# Fitting a minibinder to a DUF2147 protein

The surface this binder covers is a stretch of beta strands rich in methionine, phenylalanine and valine, bordered by loops and a short helix that offer more polar groups. It belongs to a DUF2147 domain-containing protein from Hyphomicrobiales.

Target sequence: MSNLLRTIASVGVAALCGLAPVASYAATAQSLGTYQTTDRKMDFALALCGNSGKELCVTLAAARGDADTPQTHQFIGKYVVDHAKPSGKNTWKGSMTVQGYTMNGTLTLKPGVNFVMHGCAYVVVCNDFTLIPALQ

The binder is an 81-residue helical miniprotein. Its third helix lies across the strands, while its second touches the edge of the site.

Starting binder: MKNLDDPKKLLETILEFVDKYEEKILKKLSKGERKVFEIQVKTLKRIKKDNKNGPISSSDKFILEMFGGPHYLALKKIVKQ

Structure prediction before any mutation:
């Protein structure tokens, strides 16, 4: 009796594995393309994300040559921008994080032309960093 | 300034400034700003160490341009106040 019950429970667990088509279909991020540093040694993947599909996520997608240091390599696949909030047409506000360092700012996309990260240090000093479209 | 034209000069300029004015900088920063400053100093020293034998790598140049330069300019304004 107890062996039979354990056997039946195991079969039930196997049936759950059969349900595993499973797919976690939550990830519907729409790609906005890949943008690079001007020397083309680092790639940043831009995507719309979030439940609304209107937030911006930016991932460090690749680093090459002398940009692929041990320090940079560990951040490949991680967010540089994590769910920035829309603030206008092709414009978002949020945090930018690189190697643990975070700045708040504004992100502006001109599709096929550039992607500009405008970040401010402390309160008063701001700078722009411009990425260009990846070569096809 | 010296940020985009010569990354090594920018790095050296920032580190000299921070070393010279560290006490005055810390005195004027809030607790949260001190944490950011400590991360900045640690990152700049790491960049100096990792690139001592050659040109600054493309990824470290990105960090200097995006973060190092603006923080230095902000700290200069804070020290002069």
């Amino acid at each position: 009796m107890s062996n039979l019950l354990r056997t039946i429970a195991s079969v039930g667990v196997a049936a759950l594995c059969g349900l595993a088509p499973v797919a976690s279909y939550a990830a519907t991020a729409q790609s906005l393309g890949t943008y690079q540093t001007t020397d083309r040694k680092m790639d940043f993947a831009l995507a719309l994300c979030g439940n609304s599909g209107k937030e911006l996520c930016v991932t460090l997608a690749a680093a090459r040559g002398d940009a692929d240091t041990p320090q940079t390599h560990q951040f490949i696949g991680k967010y540089v921008v994590d769910h920035a909030k829309p603030s206008g047409k092709n414009t978002w506000k949020g945090s930018m994080t690189v190697q643990g360092y975070t700045m708040n700012g504004t992100l502006t996309l001109k599709p096929g032309v550039n992607f500009v990260m405008h970040g401010c240090a402390y309160v008063v000093v701001c700078n722009d960093f411009t990425l260009i479209p990846a070569l096809q | 300034m010296k940020n985009l034209d010569d990354p090594k000069k920018l790095l050296e300029t920032i580190l000299e400034f921070v070393d010279k004015y560290e006490e005055k900088i810390l005195k004027k920063l809030s607790k949260g700003e001190r944490k950011v400053f400590e991360i900045q100093v640690k990152t700049l020293k790491r960049i100096k160490k990792d690139n001592k034998n050659g040109p600054i790598s493309s990824s470290d140049k990105f960090i200097l341009e995006m973060f190092g330069g603006p923080h230095y300019l902000a700290l200069k304004k804070i020290v002069k106040q």

Every structure and outcome here is a model's prediction, not a laboratory measurement. Each round makes one or more swaps in the reference, meaning the best binder so far.

## Round 1: E33L, I39L and S59V

With E33L and I39L in helix 2 and S59V in helix 3, the binder underperforms the starting design in silico. Originally, its Glu33 rests on target Tyr122, its Ile39 meets target Tyr101, and its Ser59 hydrogen-bonds to target Thr72 and the Ala67 backbone.

The variant cannot be placed reliably on the target. Valine is branched and lacks serine's hydroxyl, so it may fit poorly, but any of the swaps could be responsible. None is kept.

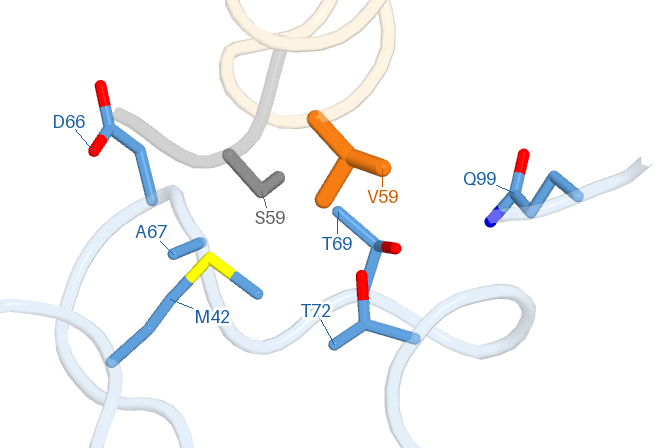
S59V near target Met42, Ala67 and Thr72, with the old side chain in gray, the new one in orange and target residues in blue. These views use one predicted model apiece and draw its polar contacts as dashes; the text goes by what most predictions agree on, which may be fewer bonds.

## Round 2: F37A

Trimming helix 2 with F37A leaves the binder about as likely to bind, by the model. Phenylalanine and alanine both merely graze target Tyr122, so the ring seems to add little to the interface. The starting design remains the reference.

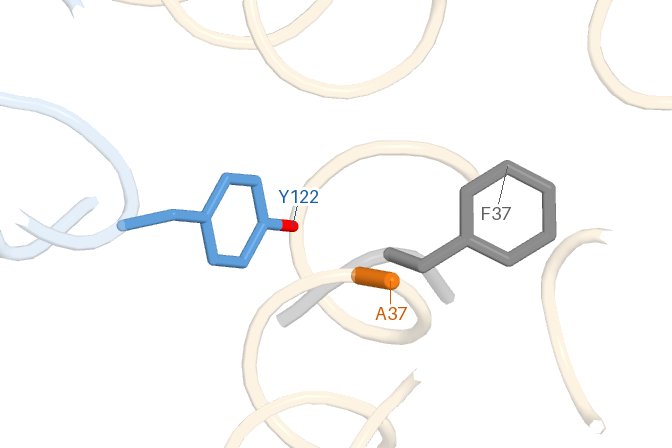
F37A beside target Tyr122.

## Round 3: S57N

S57N, in the loop before helix 3, outperforms the reference in silico. Serine hardly reaches target Asp66 and Thr69, whereas asparagine settles against both. Its extra length probably closes a gap while keeping a polar group beside a polar target loop. The swap is carried forward.

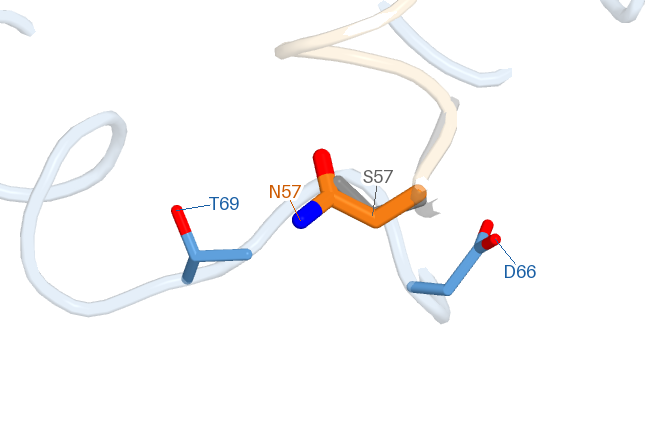
S57N with target Asp66 and Thr69.

## Round 4: M1T, V36D and I39Q

Combining M1T at the N-terminus with V36D and I39Q in helix 2 makes the design far more likely to bind, by the model. Binder residue 1 has no lasting contact either way. Position 36 shifts its faint touch from target Tyr122 to Gly100, and position 39 moves from target Tyr101 to lie against Gly100.

Nearby, binder Gln40 and Thr43 gain hydrogen bonds to the target backbone at Gly100 and Gln99, respectively. A more polar helix face plausibly suits this loop's exposed backbone, though no single swap can claim the gain here. All three enter the reference.

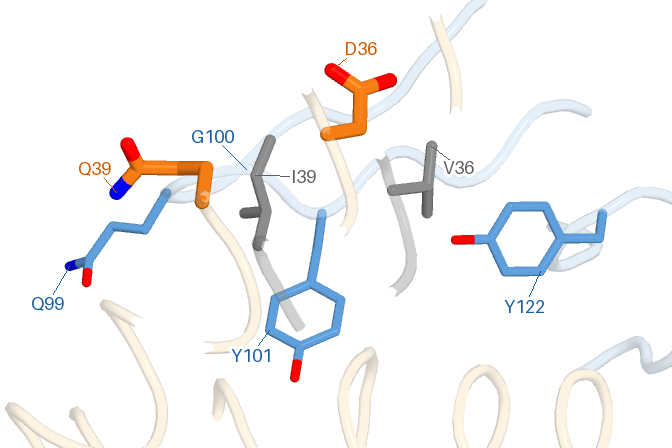
I39Q and V36D with target Gln99, Gly100, Tyr101 and Tyr122.

## Round 5: D36L

Back in helix 2, D36L underperforms by a wide margin in silico. Aspartate only brushes target Gly100, while leucine leans on target Tyr122. Meanwhile, binder Gln39 leaves target Gly100, and the hydrogen bonds from binder Gln40 and Thr43 disappear.

A hydrophobic residue here may draw helix 2 toward the tyrosine and away from the loop backbone, consistent with those bonds also being absent with the original valine. Added packing in helix 3 does not compensate, and Asp36 stays.

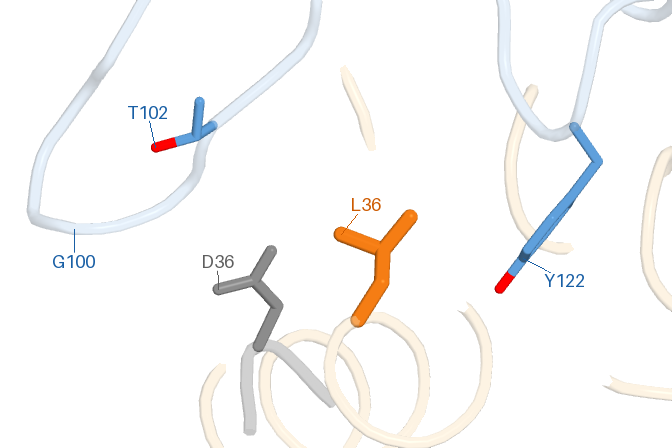
D36L among target Gly100, Thr102 and Tyr122.

## Round 6: L75Y

The helix 3 swap L75Y performs on a par with the reference in silico. Tyrosine keeps leucine's contact with target Tyr122 and adds a hydrogen bond to it, but binder Ala74 and Ile78 lose their hold on that same residue. The changes may cancel, and Leu75 is retained.

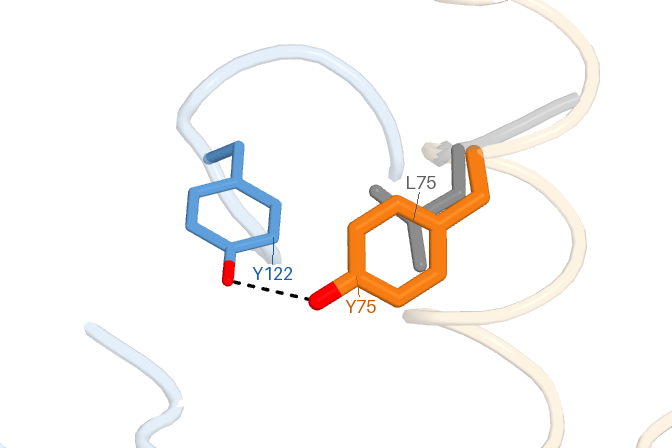
L75Y next to target Tyr122.

## Round 7: N3D

By the model, N3D makes binding neither more nor less likely. In the binder's N-terminal loop, neither asparagine nor aspartate keeps in touch with the target, so the added charge has no obvious partner there. The swap is dropped.

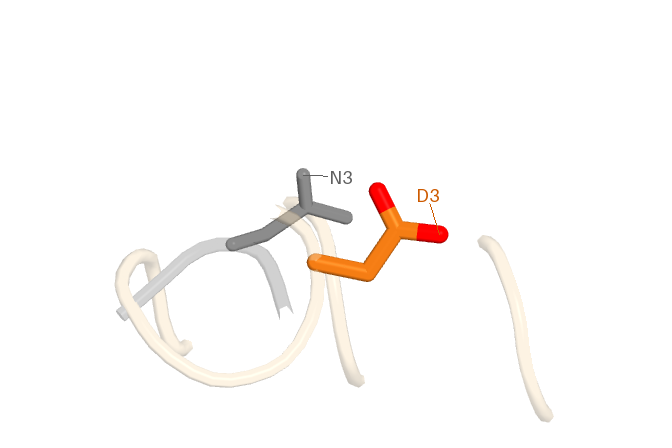
N3D, with no target residue close enough to draw.

## Round 8: M66F

With M66F in the middle of helix 3, the design outperforms the reference in silico. In the reference, binder Met66 rests on target Phe129. Phenylalanine keeps that contact and also reaches target Met96, Met103, Met117, Asn127 and Asp128, while binder Phe62 and Phe67 gain packing too.

A broad, rigid ring seems to fill this largely hydrophobic patch of strands better than a flexible chain does. Phe66 joins the reference.

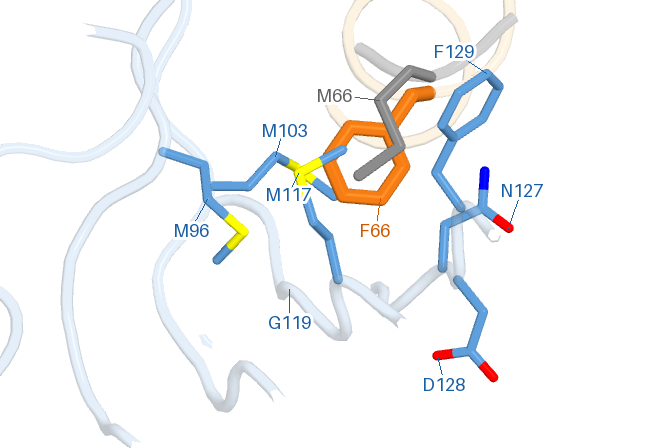
M66F amid target Met96, Met103, Met117 and Phe129.

## Round 9: N53D

N53D, in the loop between helices 2 and 3, roughly ties with the reference in silico. Neither the amide nor the acid engages the target consistently, which fits the lack of effect. The binder keeps Asn53.

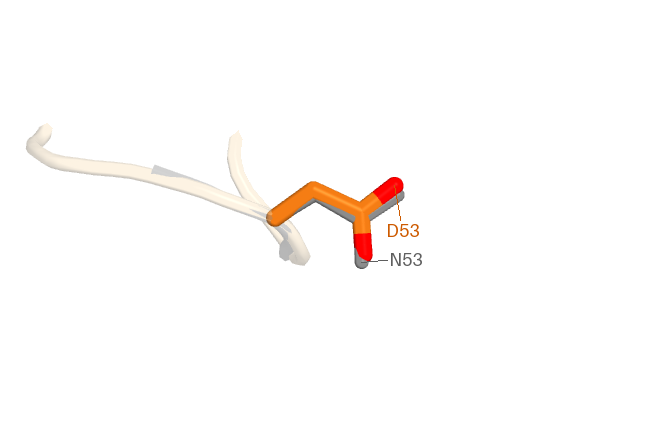
N53D, with no target residue near enough to appear.

## Round 10: T1M, S59A and K77I

T1M restores the first residue, S59A and K77I alter helix 3, and together they make binding more likely, by the model. Binder Ala59 gives up serine's hydrogen bond to target Thr72 but nestles among target Met42, Ala67 and Thr72. Binder Ile77 only skims target Val125, where lysine made firmer contact, and residue 1 still has no stable partner.

A methyl group fitting a small niche is an appealing explanation, but S59A is not tested alone. All three swaps are kept.

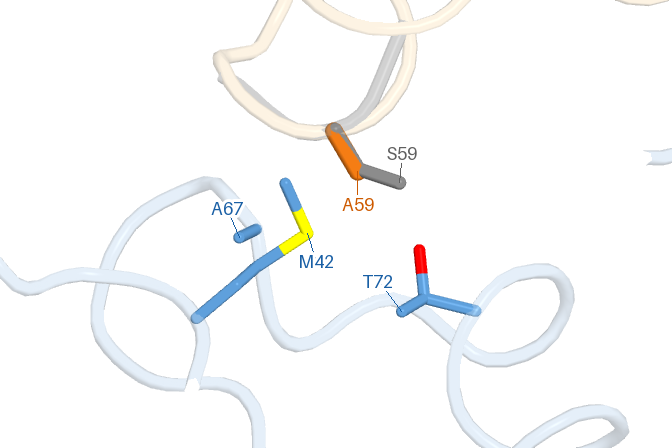
S59A with target Met42, Ala67 and Thr72.

## Round 11: A74S

Adding a hydroxyl to helix 3 through A74S leaves in silico performance about level. Alanine sits against target Ala121, Tyr122 and Val125. Serine touches target Ala121, Tyr122 and Val124, and hydrogen-bonds to the backbone of Ala121 and Val125. Those bonds may only repay the cost of taking the hydroxyl out of water. Ala74 remains in the reference.

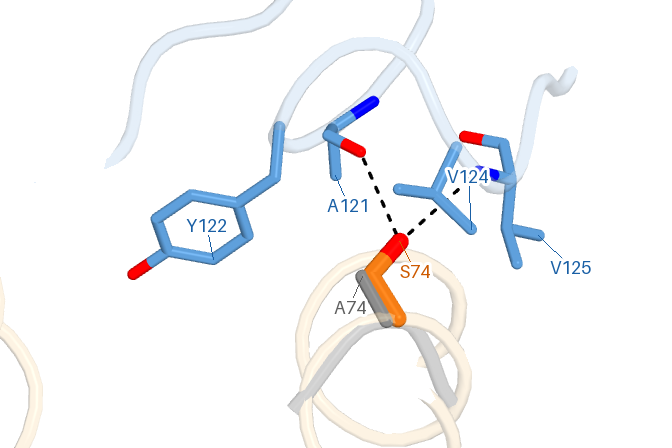
A74S beside target Ala121, Tyr122, Val124 and Val125.

## Round 12: F67L, G68A and G69L

Three consecutive helix 3 swaps, F67L, G68A and G69L, give a design about as likely to bind as the reference, by the model. Binder Leu67 holds on to target Val98, Tyr101 and Met103 but loses the ring's reach to Met96, Thr97 and Thr102.

Binder Ala68 presses on target Tyr101, which glycine scarcely touches, while position 69 stays out of the interface. Gains may offset losses, and the reference is unchanged.

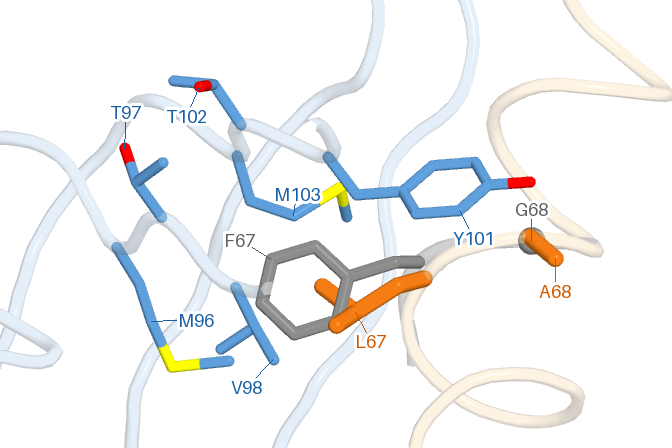
F67L and G68A near target Val98, Tyr101 and Met103.

## Round 13: N57Q, F67N and A74I

The loop swap N57Q, together with F67N and A74I in helix 3, severely underperforms in silico. In the reference, Asn57 touches target Asp66, Phe67 covers target residues including Met96, Val98 and Met103, and Ala74 fits against target Ala121, Tyr122 and Val125.

No dependable bound arrangement emerges, so there are no new contacts to read. A polar amide on a greasy patch, or a bulky isoleucine in alanine's place, could each be costly. All three swaps are discarded.

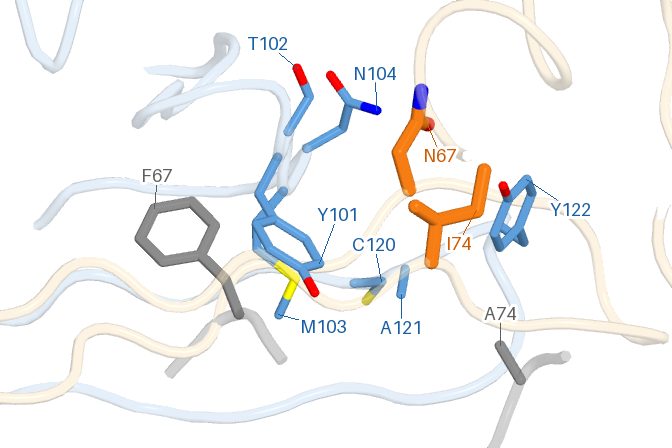
F67N and A74I, laid onto the earlier design's pose, near target Tyr101, Met103, Ala121 and Tyr122.

## Round 14: P70F

The model rates P70F, in helix 3, far less likely to bind. Proline lies against target Met103, Val125 and Asn127, and phenylalanine loses Met103 despite being larger. Hydrogen bonds from binder Glu65 to target Asn127 and from binder Gln40 to target Gly100 also go, with Gln40 turning to target Tyr122.

Proline often disrupts helices, but here its compact ring or its effect on the backbone may help seat the binder. Pro70 is retained.

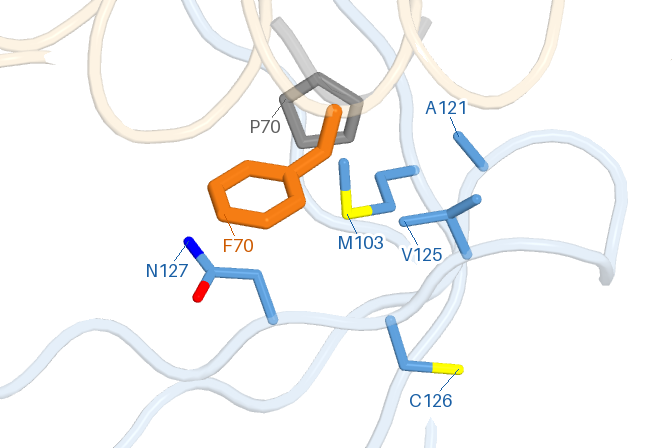
P70F with target Met103, Val125 and Asn127.

## Round 15: A59P

Near the start of helix 3, A59P underperforms in silico. Proline meets target Met42, Ala67 and Thr72 just as alanine does, so its own contacts do not explain the drop.

Its neighbors offer a clue: binder Ser58 trades its hydrogen bonds with target Asp66 for bonding to target Asp39, and binder Phe62 loses target Phe44. Proline's rigid ring may shift the first helical turn. Ala59 stays.

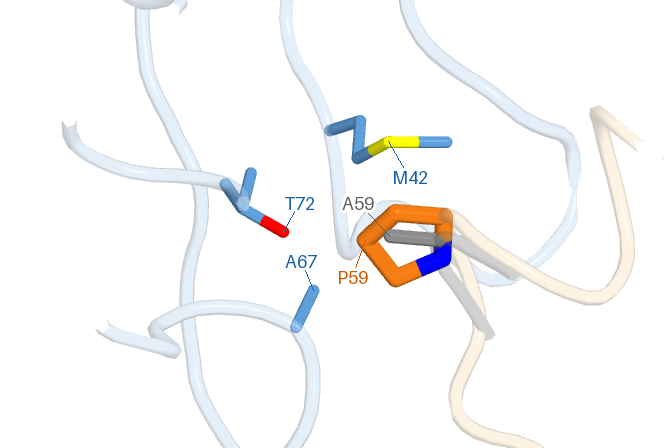
A59P among target Met42, Ala67 and Thr72.

## Round 16: N57R, S58G and F67Y

N57R in the loop, plus S58G and F67Y in helix 3, leaves the modelled likelihood of binding essentially unchanged. Arginine contacts target Asp66 as asparagine does, but glycine forfeits serine's hydrogen bonds to it. Binder Tyr67 preserves phenylalanine's packing and adds a hydrogen bond to the backbone of target Met96. That gain may balance the loss, and the swaps are not adopted.

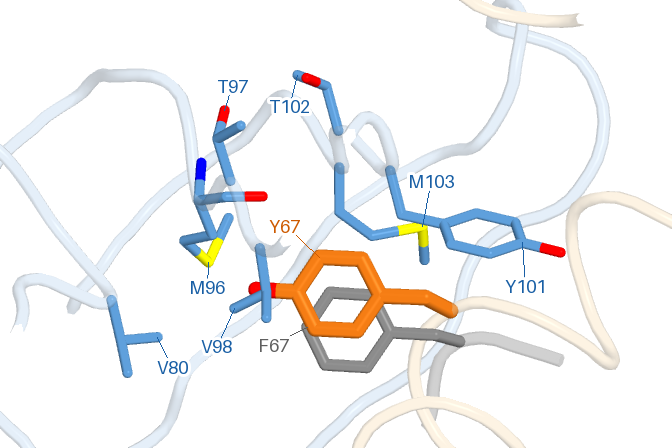
F67Y with target Met96, Val98, Tyr101 and Met103.

## Round 17: E33K

Reversing a charge in helix 2 with E33K roughly matches the reference in silico. Both glutamate and lysine lie against target Tyr122, suggesting that this contact depends more on the side chain's carbon stem than on its charge. Glu33 is kept.

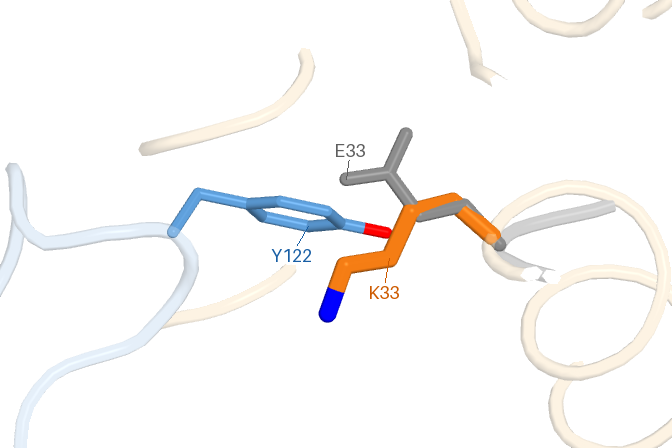
E33K alongside target Tyr122.

## The resulting design

The best design is the reference set in round 10, which far outperforms the start in silico. It carries V36D, I39Q, S57N, S59A, M66F and K77I, with residue 1 back to methionine.

Final binder: MKNLDDPKKLLETILEFVDKYEEKILKKLSKGERKDFEQQVKTLKRIKKDNKNGPINSADKFILEFFGGPHYLALKIIVKQ

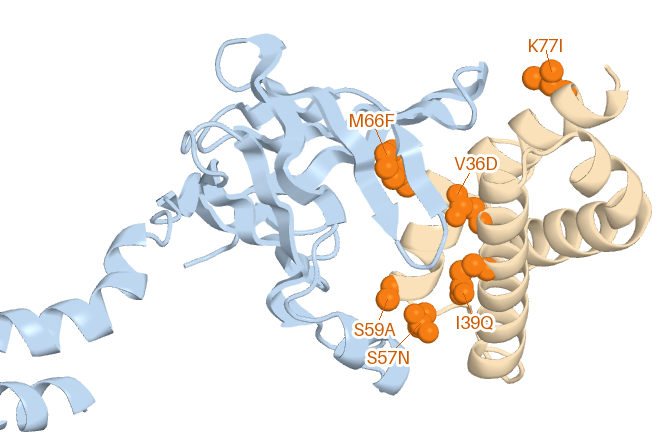
The final complex, with the target in pale blue, the binder in pale orange and side chains that differ from the start as orange spheres.

## What this target wants

The predictions favor a hydrophobic center on helix 3, with binder Phe62, Ile63, Phe66 and Phe67 covering the target's strands. Phenylalanine is preferred to methionine at position 66. Position 67 accepts leucine or tyrosine alongside other swaps, while asparagine is suspect.

Around that center, the model favors compact binder residues: alanine at 59, proline at 70, and alanine or serine at 74. At the rim it favors polar ones, with binder Asn57 and Ser58 beside target Asp66. Binder Asp36 and Gln39 belong to a polar face whose Gln40 and Thr43 bond to the target's loop backbone.

The clearest things to avoid, by these predictions, are leucine at binder position 36, phenylalanine at 70 and, less severely, proline at 59. Each comes with lost hydrogen bonds elsewhere in the interface, so a swap is best judged by what happens to its neighbors as well as by what it touches.